The target was the LexA repressor of Maledivibacter halophilus, or one domain of it, from the family that controls the bacterial response to DNA damage. The site spanned the target's first helix, a later loop and the C-terminal strand, and the binder was an antibody Fv. All structures and binding outcomes described here were computed, not measured.

Target sequence: MKLNDCHVNLYKAIKEYHTDNGYSPTVRELKDMCNYKSTSTVHGHLKVLEKAGYIEIGKRKSRSIKLL

Starting design, numbered sequentially along each chain: VH: QVQLQQSAAELARPGASVKMSCKASGYDIEDYAMHWIKQRPGQGLEWIGYIDLTINDIEYNQKFRDKTTLTADKSSSTAYMQLSSLTSEDSAVYYCARYDNILHVHVYWGQGTLVTVSA VL: QAVVTQESALTTSPGETVTLTCRSSTGAITEDDHPNWVQEKPDHLFTGLIGGTSKRVPGVPARFSGSLIGDKAALTITGAQTEDEAIYFCALTQEMRSVFGGGTKLTVL

Here is the predicted structure of the unmutated complex.
């Protein structure tokens, strides 16, 4: 399965955030960390990462991204 | 059919380095992480690390971090592991194994490369 | 650092059901540990059997199943066959980092 540079950068941001903080980033924090204009774009990339098996998106409103 | 073909056995002196290879066929090496695993005679398995070309990520078990370098060559579909500053503790069989992110298991394994470190 | 512990050896007979277990020194094994099982046959022939607690690798016979039983992960072989004689390793995997058990030698007599 193919990932582009945007997916790779987002995954690395998630991994760094977990390392630094011990809990999940919010989608808004990822938008700001990766300089996206829209949280909708972040959601799209998160779904690709989830389909590829790198993360699991939990049911909670926020801070629900788990590194697998 | 997926195959992982590893390089031939190595005989080395203490303090030397060895570099072994794992040639992947039957799939695109950019689609799965390649893991490396050590087996000493009469002992279990130790996870060494992975190189994942899908997400451009390399991780090491801390025990092996100063000993090990993982690389890969996309054009030859080959992953490499280099072991440095060899000691008798490094005498083992070393495997490459393809990890499945969805199943969470090392599905396909190479045949192993025996490394013997002898004074 | 987790230590993953397995039975050293088990003996069964063809047609019998046998369960291999996997325990963690840090506490109960959960789905988030992604307990997984690999088989080693002579000589150094490794294949993955079960991932993510209970997910059978395609092509693995249906007699192999994985589960959580109490605090342990378990590999059950329902109706063992002589070709199942092998060493079975459990591993716990988080963020693609694995800790392997010492392996269980299964003898089928």
């Amino acid at each position: 399965m193919k990932l582009n540079d945007c997916h790779v950068n987002l995954y690395k941001a998630i991994k760094e955030y977990h390392t630094d903080n011990g809990y999940s980033p919010t989608v808004r924090e990822l938008k700001d960390m990766c300089n996206y204009k829209s949280t909708s774009t972040v959601h799209g990339h998160l779904k690709v990462l989830e389909k590829a098996g790198y993360i699991e998106i939990g049911k909670r409103k926020s801070r629900s991204i788990k590194l697998l | 059919q997926v195959q992982l073909q590893q390089s031939a056995a190595e005989l080395a002196r203490p303090g030397a380095s060895v570099k072994m290879s794992c040639k992947a066929s039957g799939y695109d090496i950019e689609d799965y992480a390649m893991h490396w695993i050590k087996q000493r005679p009469g002992q279990g398995l130790e996870w060494i690390g992975y190189i994942d070309l899908t997400i451009n990520d390399i991780e090491y078990n801390q025990k092996f971090r100063d000993k090990t370098t993982l690389t890969a060559d996309k054009s030859s579909s080959t992953a490499y592991m280099q072991l440095s500053s060899l000691t008798s503790e490094d005498s083992a069989v070393y495997y490459c194994a393809r990890y499945d992110n969805i199943l969470h298991v090392h599905v396909y394994w190479g045949q192993g490369t025996l490394v013997t470190v002898s004074a | 650092q987790a230590v993953v512990t397995q039975e050293s050896a088990l003996t069964t007979s063809p047609g019998e059901t046998v369960t291999l277990t996997c325990r963690s020194s840090t506490g109960a094994i959960t789905e988030d540990d992604h307990p997984n099982w690999v088989q080693e046959k002579p000589d150094h022939l490794f294949t993955g059997l079960i991932g993510g607690t209970s997910k059978r690798v395609p092509g693995v016979p249906a007699r192999f199943s994985g589960s959580l039983i109490g605090d342990k992960a378990a590999l059950t072989i329902t109706g063992a066959q002589t070709e199942d004689e092998a060493i079975y390793f459990c591993a716990l995997t988080q963020e693609m980092r694995s800790v392997f058990g010492g392996g269980t030698k299964l003898t089928v007599l």

In the starting model, heavy-chain CDR-H2 lay against target Leu3, Tyr11, Lys12, Lys15 and Tyr54, while CDR-H3 reached target residues 52 to 54 and Leu68. The light chain met target Tyr54, Lys66, Leu67 and Leu68. This design was the initial lead, and each variant was built on and compared with the current lead.

The first variant had methionine in place of heavy-chain Ile55, a CDR-H2 residue packed against target Tyr11 and Tyr54. It underperformed in silico. Methionine additionally reached target Leu3 and Val8, but heavy-chain Asn101 lost its hydrogen bonds to target Ala52 and Tyr54. The longer side chain may have shifted the surrounding fit.

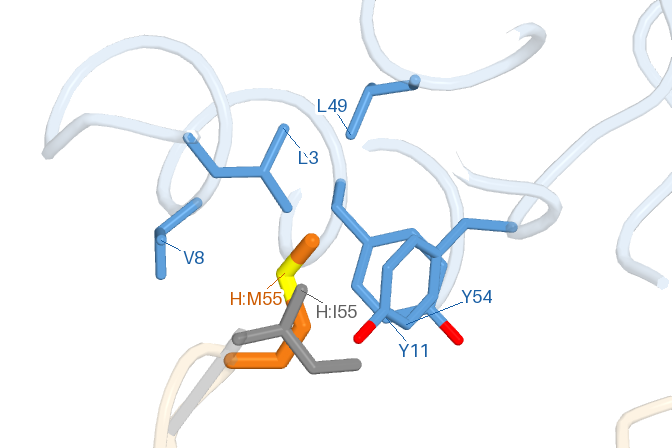
Methionine (orange) in place of heavy-chain Ile55 (gray), with target Leu3, Val8, Tyr11, Leu49 and Tyr54 (blue). These views use one predicted model apiece and draw its polar contacts as dashes; the text follows the consensus of the predictions, so the two can differ.

Leucine was introduced in place of both heavy-chain Ile55 and light-chain Met96, a CDR-L3 residue that also rested on target Tyr54. The pair was predicted to impair binding severely. No reliable bound arrangement emerged, so contacts could not explain the loss.

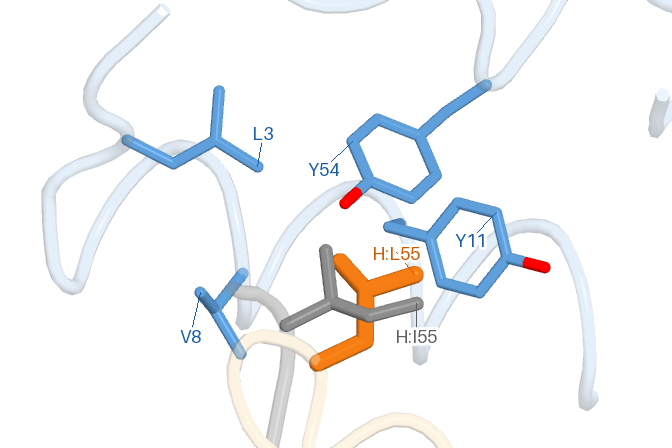
Leucine in place of heavy-chain Ile55, with target Leu3, Val8, Tyr11 and Tyr54.

Tyrosine in place of heavy-chain Asn56, which made a backbone hydrogen bond with target Lys12, was combined with glycine in place of light-chain Glu95, which contacted target Leu67 and bonded backbone to backbone with Leu68. This variant underperformed in silico. Both bonds survived and the tyrosine reached target Val8, but glycine gave up the Leu67 packing, and light-chain Asp32 came near the similarly charged target Glu56. Either of these last two effects could have contributed.

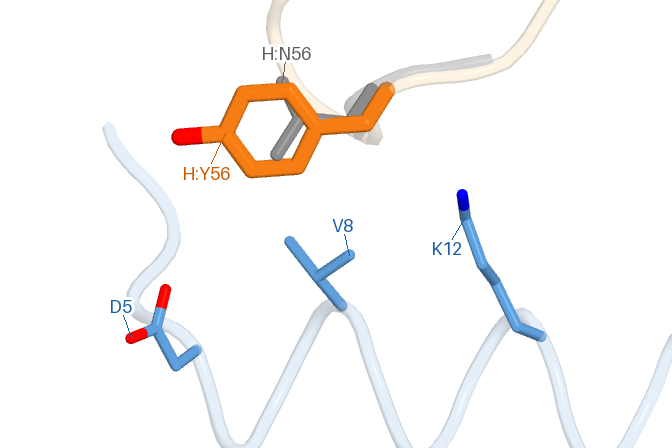
Tyrosine in place of heavy-chain Asn56, with target Asp5, Val8 and Lys12.

Another variant had proline in place of heavy-chain Asp52, histidine in place of light-chain Gln94 and arginine in place of light-chain Glu95. Asp52 had packed and hydrogen-bonded against target Tyr54, Gln94 had grazed target Leu68, and Glu95 had held the target's C-terminal end. Predicted binding was greatly impaired, and the complex could not be modelled with confidence. Proline cannot reproduce aspartate's side-chain hydrogen bond, although its share of the loss was unknown.

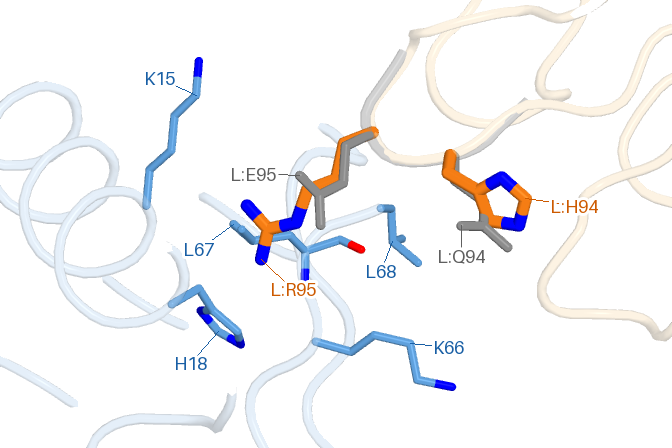
Histidine and arginine in place of light-chain Gln94 and Glu95, overlaid on the lead's pose, with target Lys15, His18, Lys66, Leu67 and Leu68.

Leucine in place of heavy-chain Ile55 was then tested alone against target Tyr11 and Tyr54. It underperformed in silico. Leucine touched both rings and added a backbone bond with target Lys12, but heavy-chain Asn101 again lost its bond to target Ala52. Since the two residues are isomers, shape probably mattered. The loss was smaller than with the earlier leucine pair, suggesting that replacing light-chain Met96 had carried its own cost.

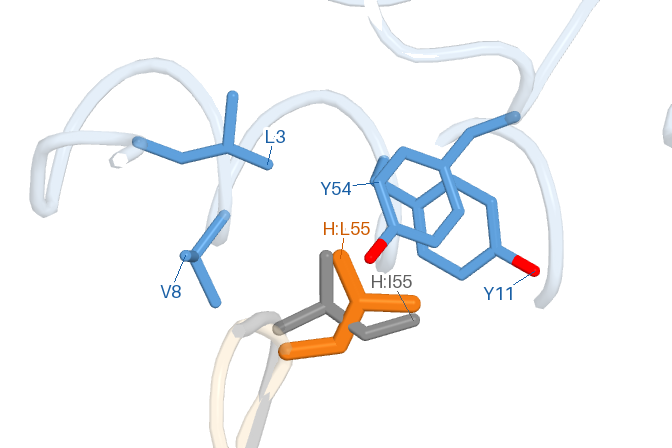
The single leucine replacement of heavy-chain Ile55, with target Leu3, Val8, Tyr11 and Tyr54.

Arginine in place of heavy-chain His104, a CDR-H3 residue lying on target Leu68, was paired with glutamine in place of light-chain Glu95, beside target Leu67. The variant outperformed in silico and became the current lead. Arginine kept the Leu68 contact and hydrogen-bonded to the backbone of target Gly53, plausibly because of its long reach. Glutamine retained the backbone bond and packed on both target leucines, while removing a negative charge near the target's C-terminus. The two contributions could not be separated.

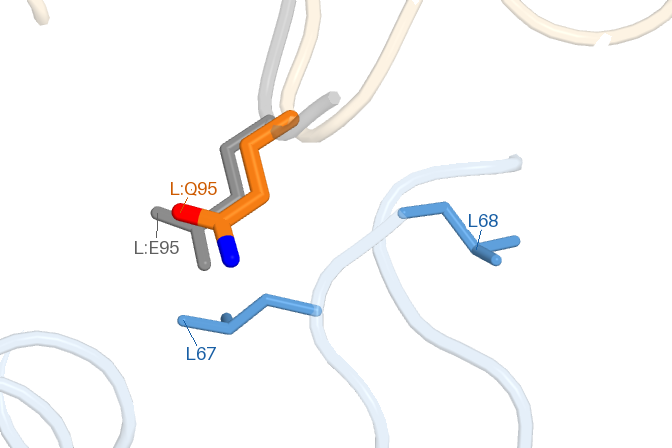
Glutamine in place of light-chain Glu95, with target Leu67 and Leu68.

Asparagine was placed at heavy-chain position 54 in place of a threonine that packed against target Leu3 and Tyr54. This replacement was predicted to improve binding and joined the current lead. Asparagine still touched Leu3 and formed hydrogen bonds with Tyr54 and the backbone of target Met1 and Leu3, while heavy-chain Ile55 gained contact with Leu3. An amide can both donate and accept hydrogen bonds, which probably suited the exposed backbone of the target's N-terminal loop.

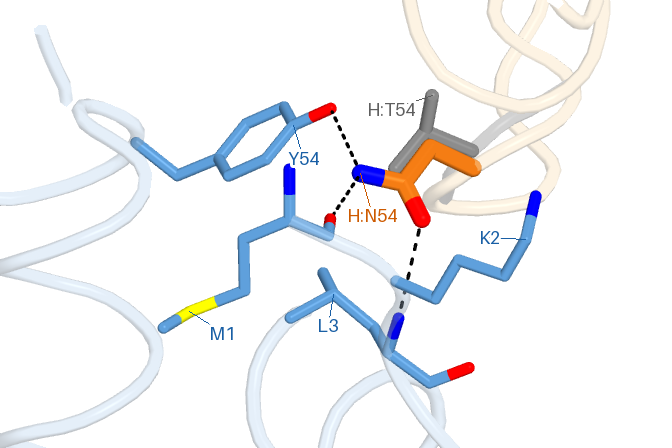
Asparagine in place of heavy-chain Thr54, with target Met1, Lys2, Leu3 and Tyr54.

One heavy-chain variant combined leucine in place of Asp52, threonine in place of Asp57 and alanine in place of Val107. The aspartates had bonded to target Tyr54 and formed a salt bridge with target Lys15, respectively, whereas Val107 had no stable contact. It underperformed by a wide margin in silico and gave no dependable pose. Removing two polar anchors at once was a possible cause.

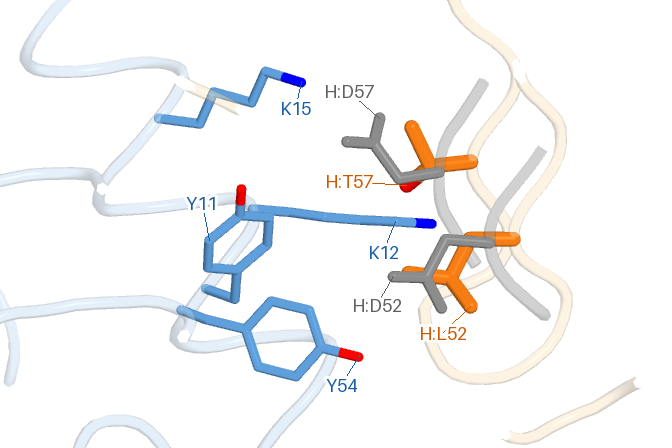
Leucine and threonine in place of heavy-chain Asp52 and Asp57, with target Tyr11, Lys12, Lys15 and Tyr54.

Isoleucine in place of heavy-chain Asn54, the partner of the target's N-terminal backbone, was tried with phenylalanine in place of heavy-chain Tyr99, which made no persistent contact. The combination was predicted to impair binding. Isoleucine packed on target Leu3 and Tyr54 without hydrogen bonds, heavy-chain Ile55 withdrew from target Leu3 and Val8, and Phe99 remained uninvolved. A new bond from heavy-chain Arg104 to the target Leu68 backbone apparently did not compensate.

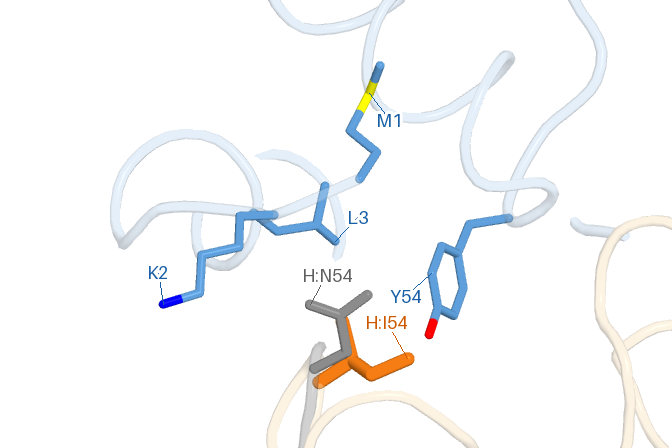
Isoleucine in place of heavy-chain Asn54, with target Met1, Lys2, Leu3 and Tyr54.

Threonine was tested in place of heavy-chain Ile55, which in the current lead touched target Leu3, Val8, Tyr11 and Tyr54. The variant underperformed sharply in silico, and its placement on the target was uncertain. Threonine shares isoleucine's branching next to the backbone, but its hydroxyl probably suited this hydrophobic patch poorly.

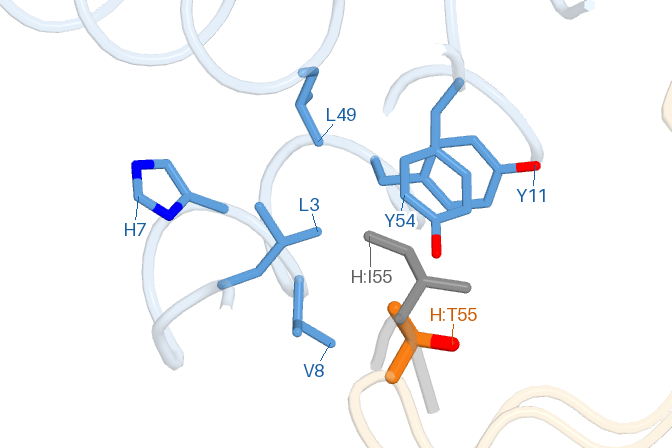
Threonine in place of heavy-chain Ile55, overlaid on the lead's pose, with target Leu3, His7, Val8, Tyr11, Leu49 and Tyr54.

Phenylalanine in place of heavy-chain Ile55 put an aromatic ring against the same four target residues. It was predicted to impair binding substantially. The ring touched all four, and a backbone bond with target Lys12 moved from heavy-chain position 56 to 55. However, heavy-chain Asp52 lost its packing on target Tyr54, and heavy-chain Asn54 lost its bond to target Leu3. The added bulk seemed to displace its neighbors.

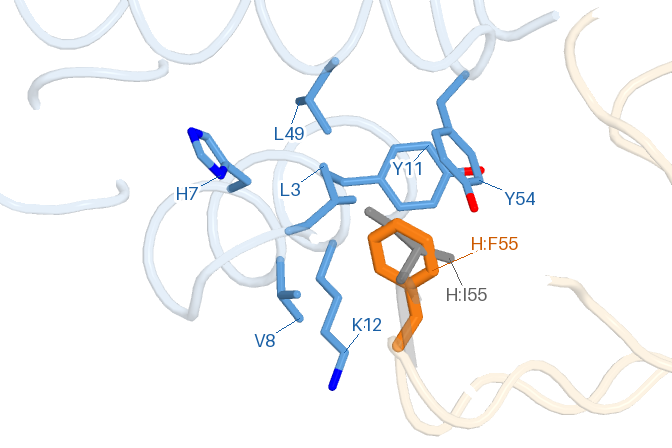
Phenylalanine in place of heavy-chain Ile55, with target Leu3, His7, Val8, Tyr11, Lys12, Leu49 and Tyr54.

A further heavy-chain variant had glutamate in place of Asp31 in CDR-H1, proline in place of Asn56 and arginine in place of Asn101. The original residues had formed a salt bridge with target Lys2, a backbone bond with target Lys12 and a bond to the target Ala52 backbone, respectively. The variant underperformed in silico. All three interactions disappeared, as did the bond from heavy-chain Arg104 to target Gly53. Arg101 still packed on target Gly53 and Tyr54, but packing apparently could not make up for the polar contacts.

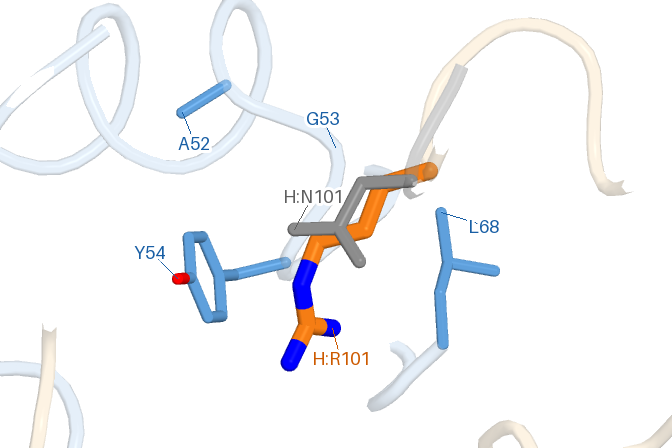
Arginine in place of heavy-chain Asn101, with target Ala52, Gly53, Tyr54 and Leu68.

On the light chain, phenylalanine in place of His34, a CDR-L1 residue just brushing target Leu68, accompanied tyrosine in place of Gln95, which engaged target Leu67 and the Leu68 backbone. Together they were predicted to impair binding. Phenylalanine packed on Leu68 and tyrosine preserved the glutamine's interactions, so the contacts left this result unexplained.

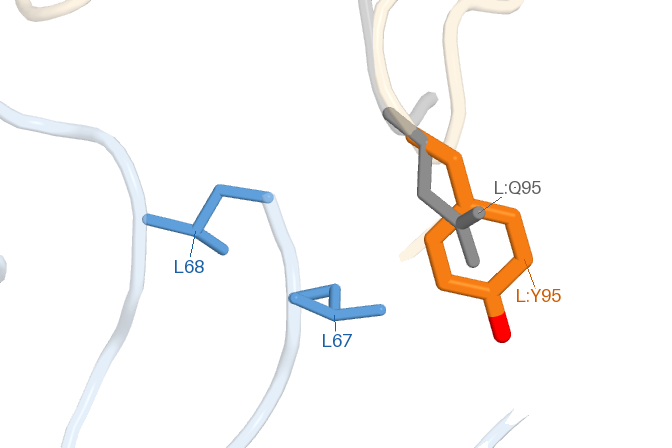
Tyrosine in place of light-chain Gln95, with target Leu67 and Leu68.

The heavy chain next received glutamate in place of Asp52, histidine in place of Asn54 and serine in place of Arg104. These residues had hydrogen-bonded to target Tyr54, to target Met1, Leu3 and Tyr54, and to target Gly53, respectively. The variant underperformed heavily in silico. Glutamate kept the aspartate's contacts, but histidine retained only the Leu3 interactions, and serine appeared too short to reach the target. Heavy-chain Asn101 also lost its hold on target Ala52 and Tyr54, suggesting a broad loosening of the interface.

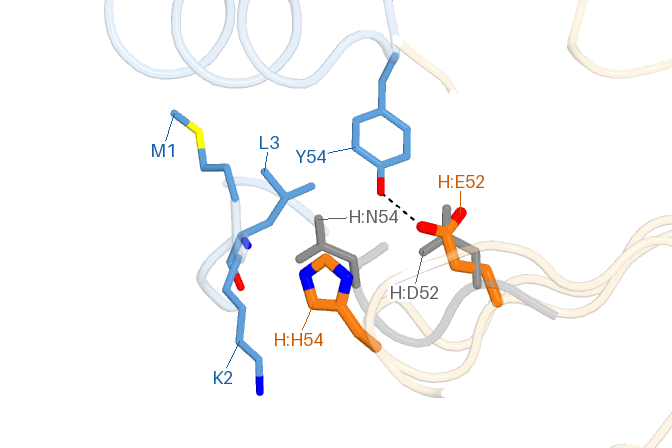
Glutamate and histidine in place of heavy-chain Asp52 and Asn54, with target Met1, Lys2, Leu3 and Tyr54.

Alanine in place of heavy-chain Tyr50, which lightly touched target Lys15, was combined with phenylalanine in place of heavy-chain Glu59, which formed a salt bridge with that lysine. Predicted binding was essentially unchanged, and the current lead was retained. Alanine made no lasting contact and phenylalanine only skimmed Lys15, while light-chain His34 gained packing on target Leu68. The Glu59 bridge seemed dispensable here, perhaps because heavy-chain Asp57 also paired with Lys15.

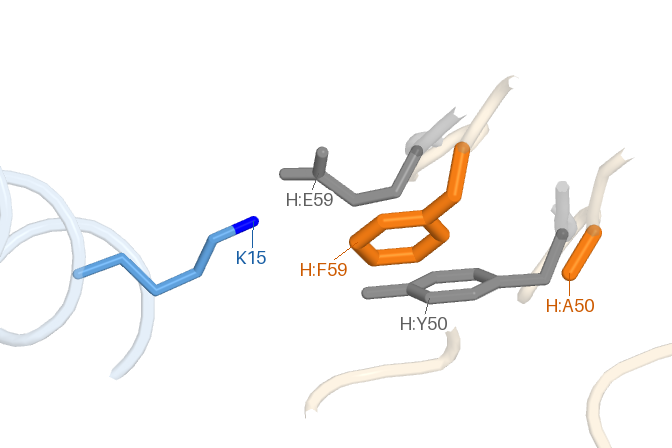
Alanine and phenylalanine in place of heavy-chain Tyr50 and Glu59, with target Lys15.

Valine in place of heavy-chain Ile55, tryptophan in place of heavy-chain Glu59 and tyrosine in place of heavy-chain Arg104 altered residues facing the target's hydrophobic patch, Lys15, and Gly53 and Leu68, respectively. The set was predicted to impair binding greatly. Valine touched only target Tyr11 and Tyr54, tryptophan found no steady partner, and tyrosine lay on Leu68 without bonding to Gly53. With contacts lost at all three positions, no single cause could be assigned.

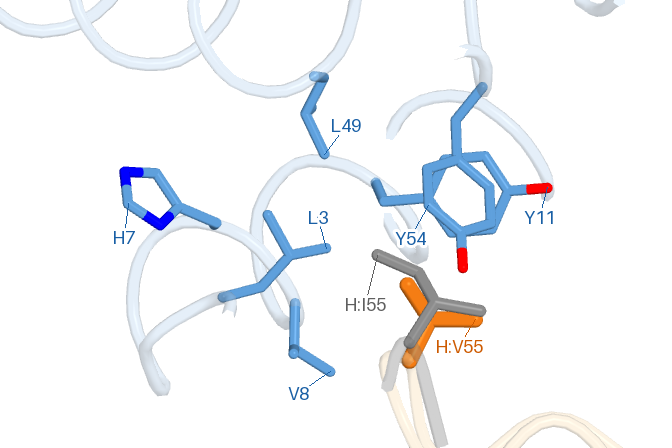
Valine in place of heavy-chain Ile55, with target Leu3, His7, Val8, Tyr11, Leu49 and Tyr54.

Serine in place of heavy-chain Asp52, the partner of target Tyr54, was tested with arginine in place of heavy-chain Ile102, which grazed target residues 51 to 53, and isoleucine in place of heavy-chain Arg104, which held target Gly53 and Leu68. This variant underperformed in silico. Arg102 bonded to the target Lys51 backbone, but serine scarcely reached Tyr54 and Ile104 disengaged. The new bond probably could not offset those losses.

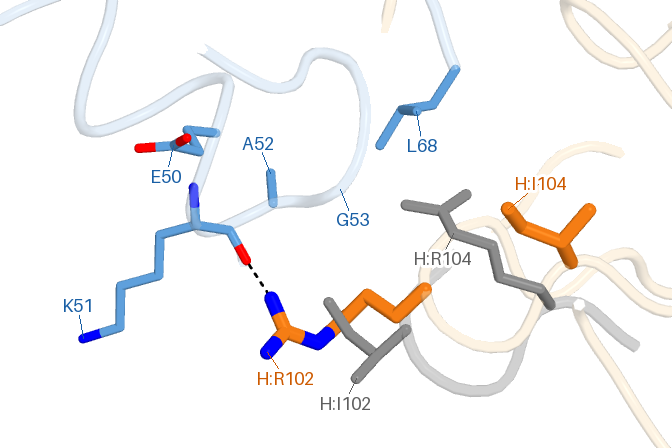
Arginine and isoleucine in place of heavy-chain Ile102 and Arg104, with target Glu50, Lys51, Ala52, Gly53 and Leu68.

Another heavy-chain combination put serine in place of Asp31, threonine in place of Tyr50 and valine in place of Ile55. The old residues had paired with target Lys2, brushed target Lys15 and occupied the hydrophobic patch, respectively. The variant outperformed in silico and became the current lead. Serine and threonine made little or no contact, while valine packed on target Tyr11 and Tyr54. Heavy-chain Glu30 gained packing on target Lys2, light-chain His34 on target Leu68 and light-chain Met96 on target Tyr11, although heavy-chain Asn54 and Asn101 each lost a contact with target Tyr54. Smaller side chains may have let the Fv settle differently, but no replacement was isolated. The result also suggested that valine alone did not explain the earlier loss alongside Trp59 and Tyr104.

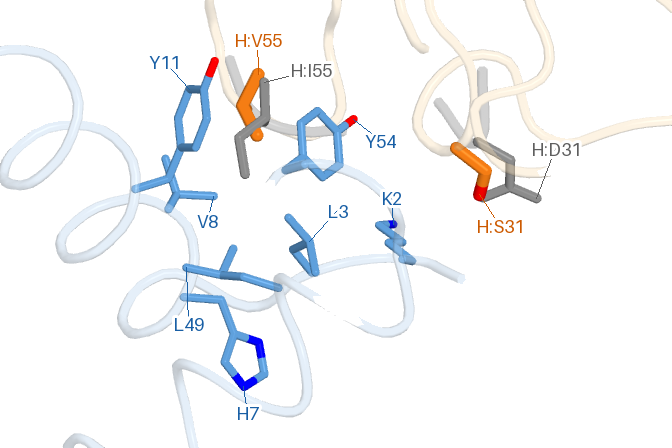
Serine and valine in place of heavy-chain Asp31 and Ile55, with target Lys2, Leu3, His7, Val8, Tyr11, Leu49 and Tyr54.

That variant was the best overall and far outperformed the starting design in silico, with a confidently modelled interface. It carried heavy-chain Ser31, Thr50, Asn54, Val55 and Arg104, and light-chain Gln95.

Final design: VH: QVQLQQSAAELARPGASVKMSCKASGYDIESYAMHWIKQRPGQGLEWIGTIDLNVNDIEYNQKFRDKTTLTADKSSSTAYMQLSSLTSEDSAVYYCARYDNILRVHVYWGQGTLVTVSA VL: QAVVTQESALTTSPGETVTLTCRSSTGAITEDDHPNWVQEKPDHLFTGLIGGTSKRVPGVPARFSGSLIGDKAALTITGAQTEDEAIYFCALTQQMRSVFGGGTKLTVL

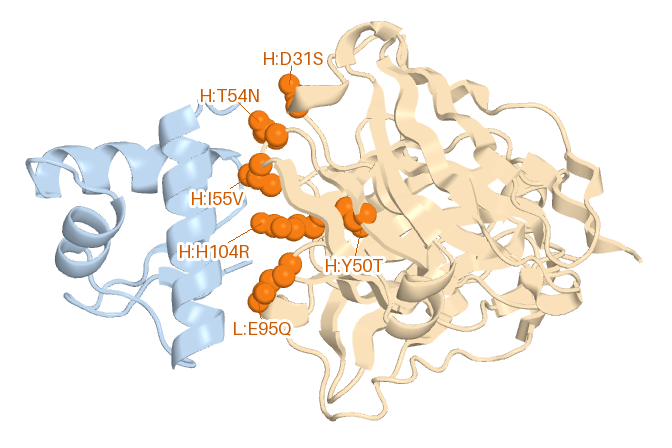
The final complex, with the target pale blue, the binder pale orange and side chains differing from the start as orange spheres.

For this target, the predictions favored a compact hydrophobic contact surrounded by hydrogen bonds. Heavy-chain position 55, against target Tyr11 and Tyr54, suited a nonpolar side chain branched next to the backbone, either isoleucine or valine. The best-supported polar choice was heavy-chain Asn54, which bonded to the target's N-terminal backbone. Heavy-chain Asp52 against target Tyr54, Asn101 against the target Ala52 backbone and Arg104 against the target Gly53 backbone also appeared worth keeping, although they were changed only in combinations.

At the edges, the favored design matched target lysines with acidic residues: heavy-chain Asp28 and Glu30 for Lys2, heavy-chain Asp57 and Glu59 for Lys15, and light-chain Asp32 for Lys66, though Asp32 also lay near target Glu56. Light-chain Gln95 and His34 covered the target's C-terminal leucines, and light-chain Met96 added packing on target Tyr11. The predictions disfavored methionine, leucine and especially threonine or phenylalanine at heavy-chain position 55, as well as combinations that gave up the surrounding hydrogen bonds for packing alone.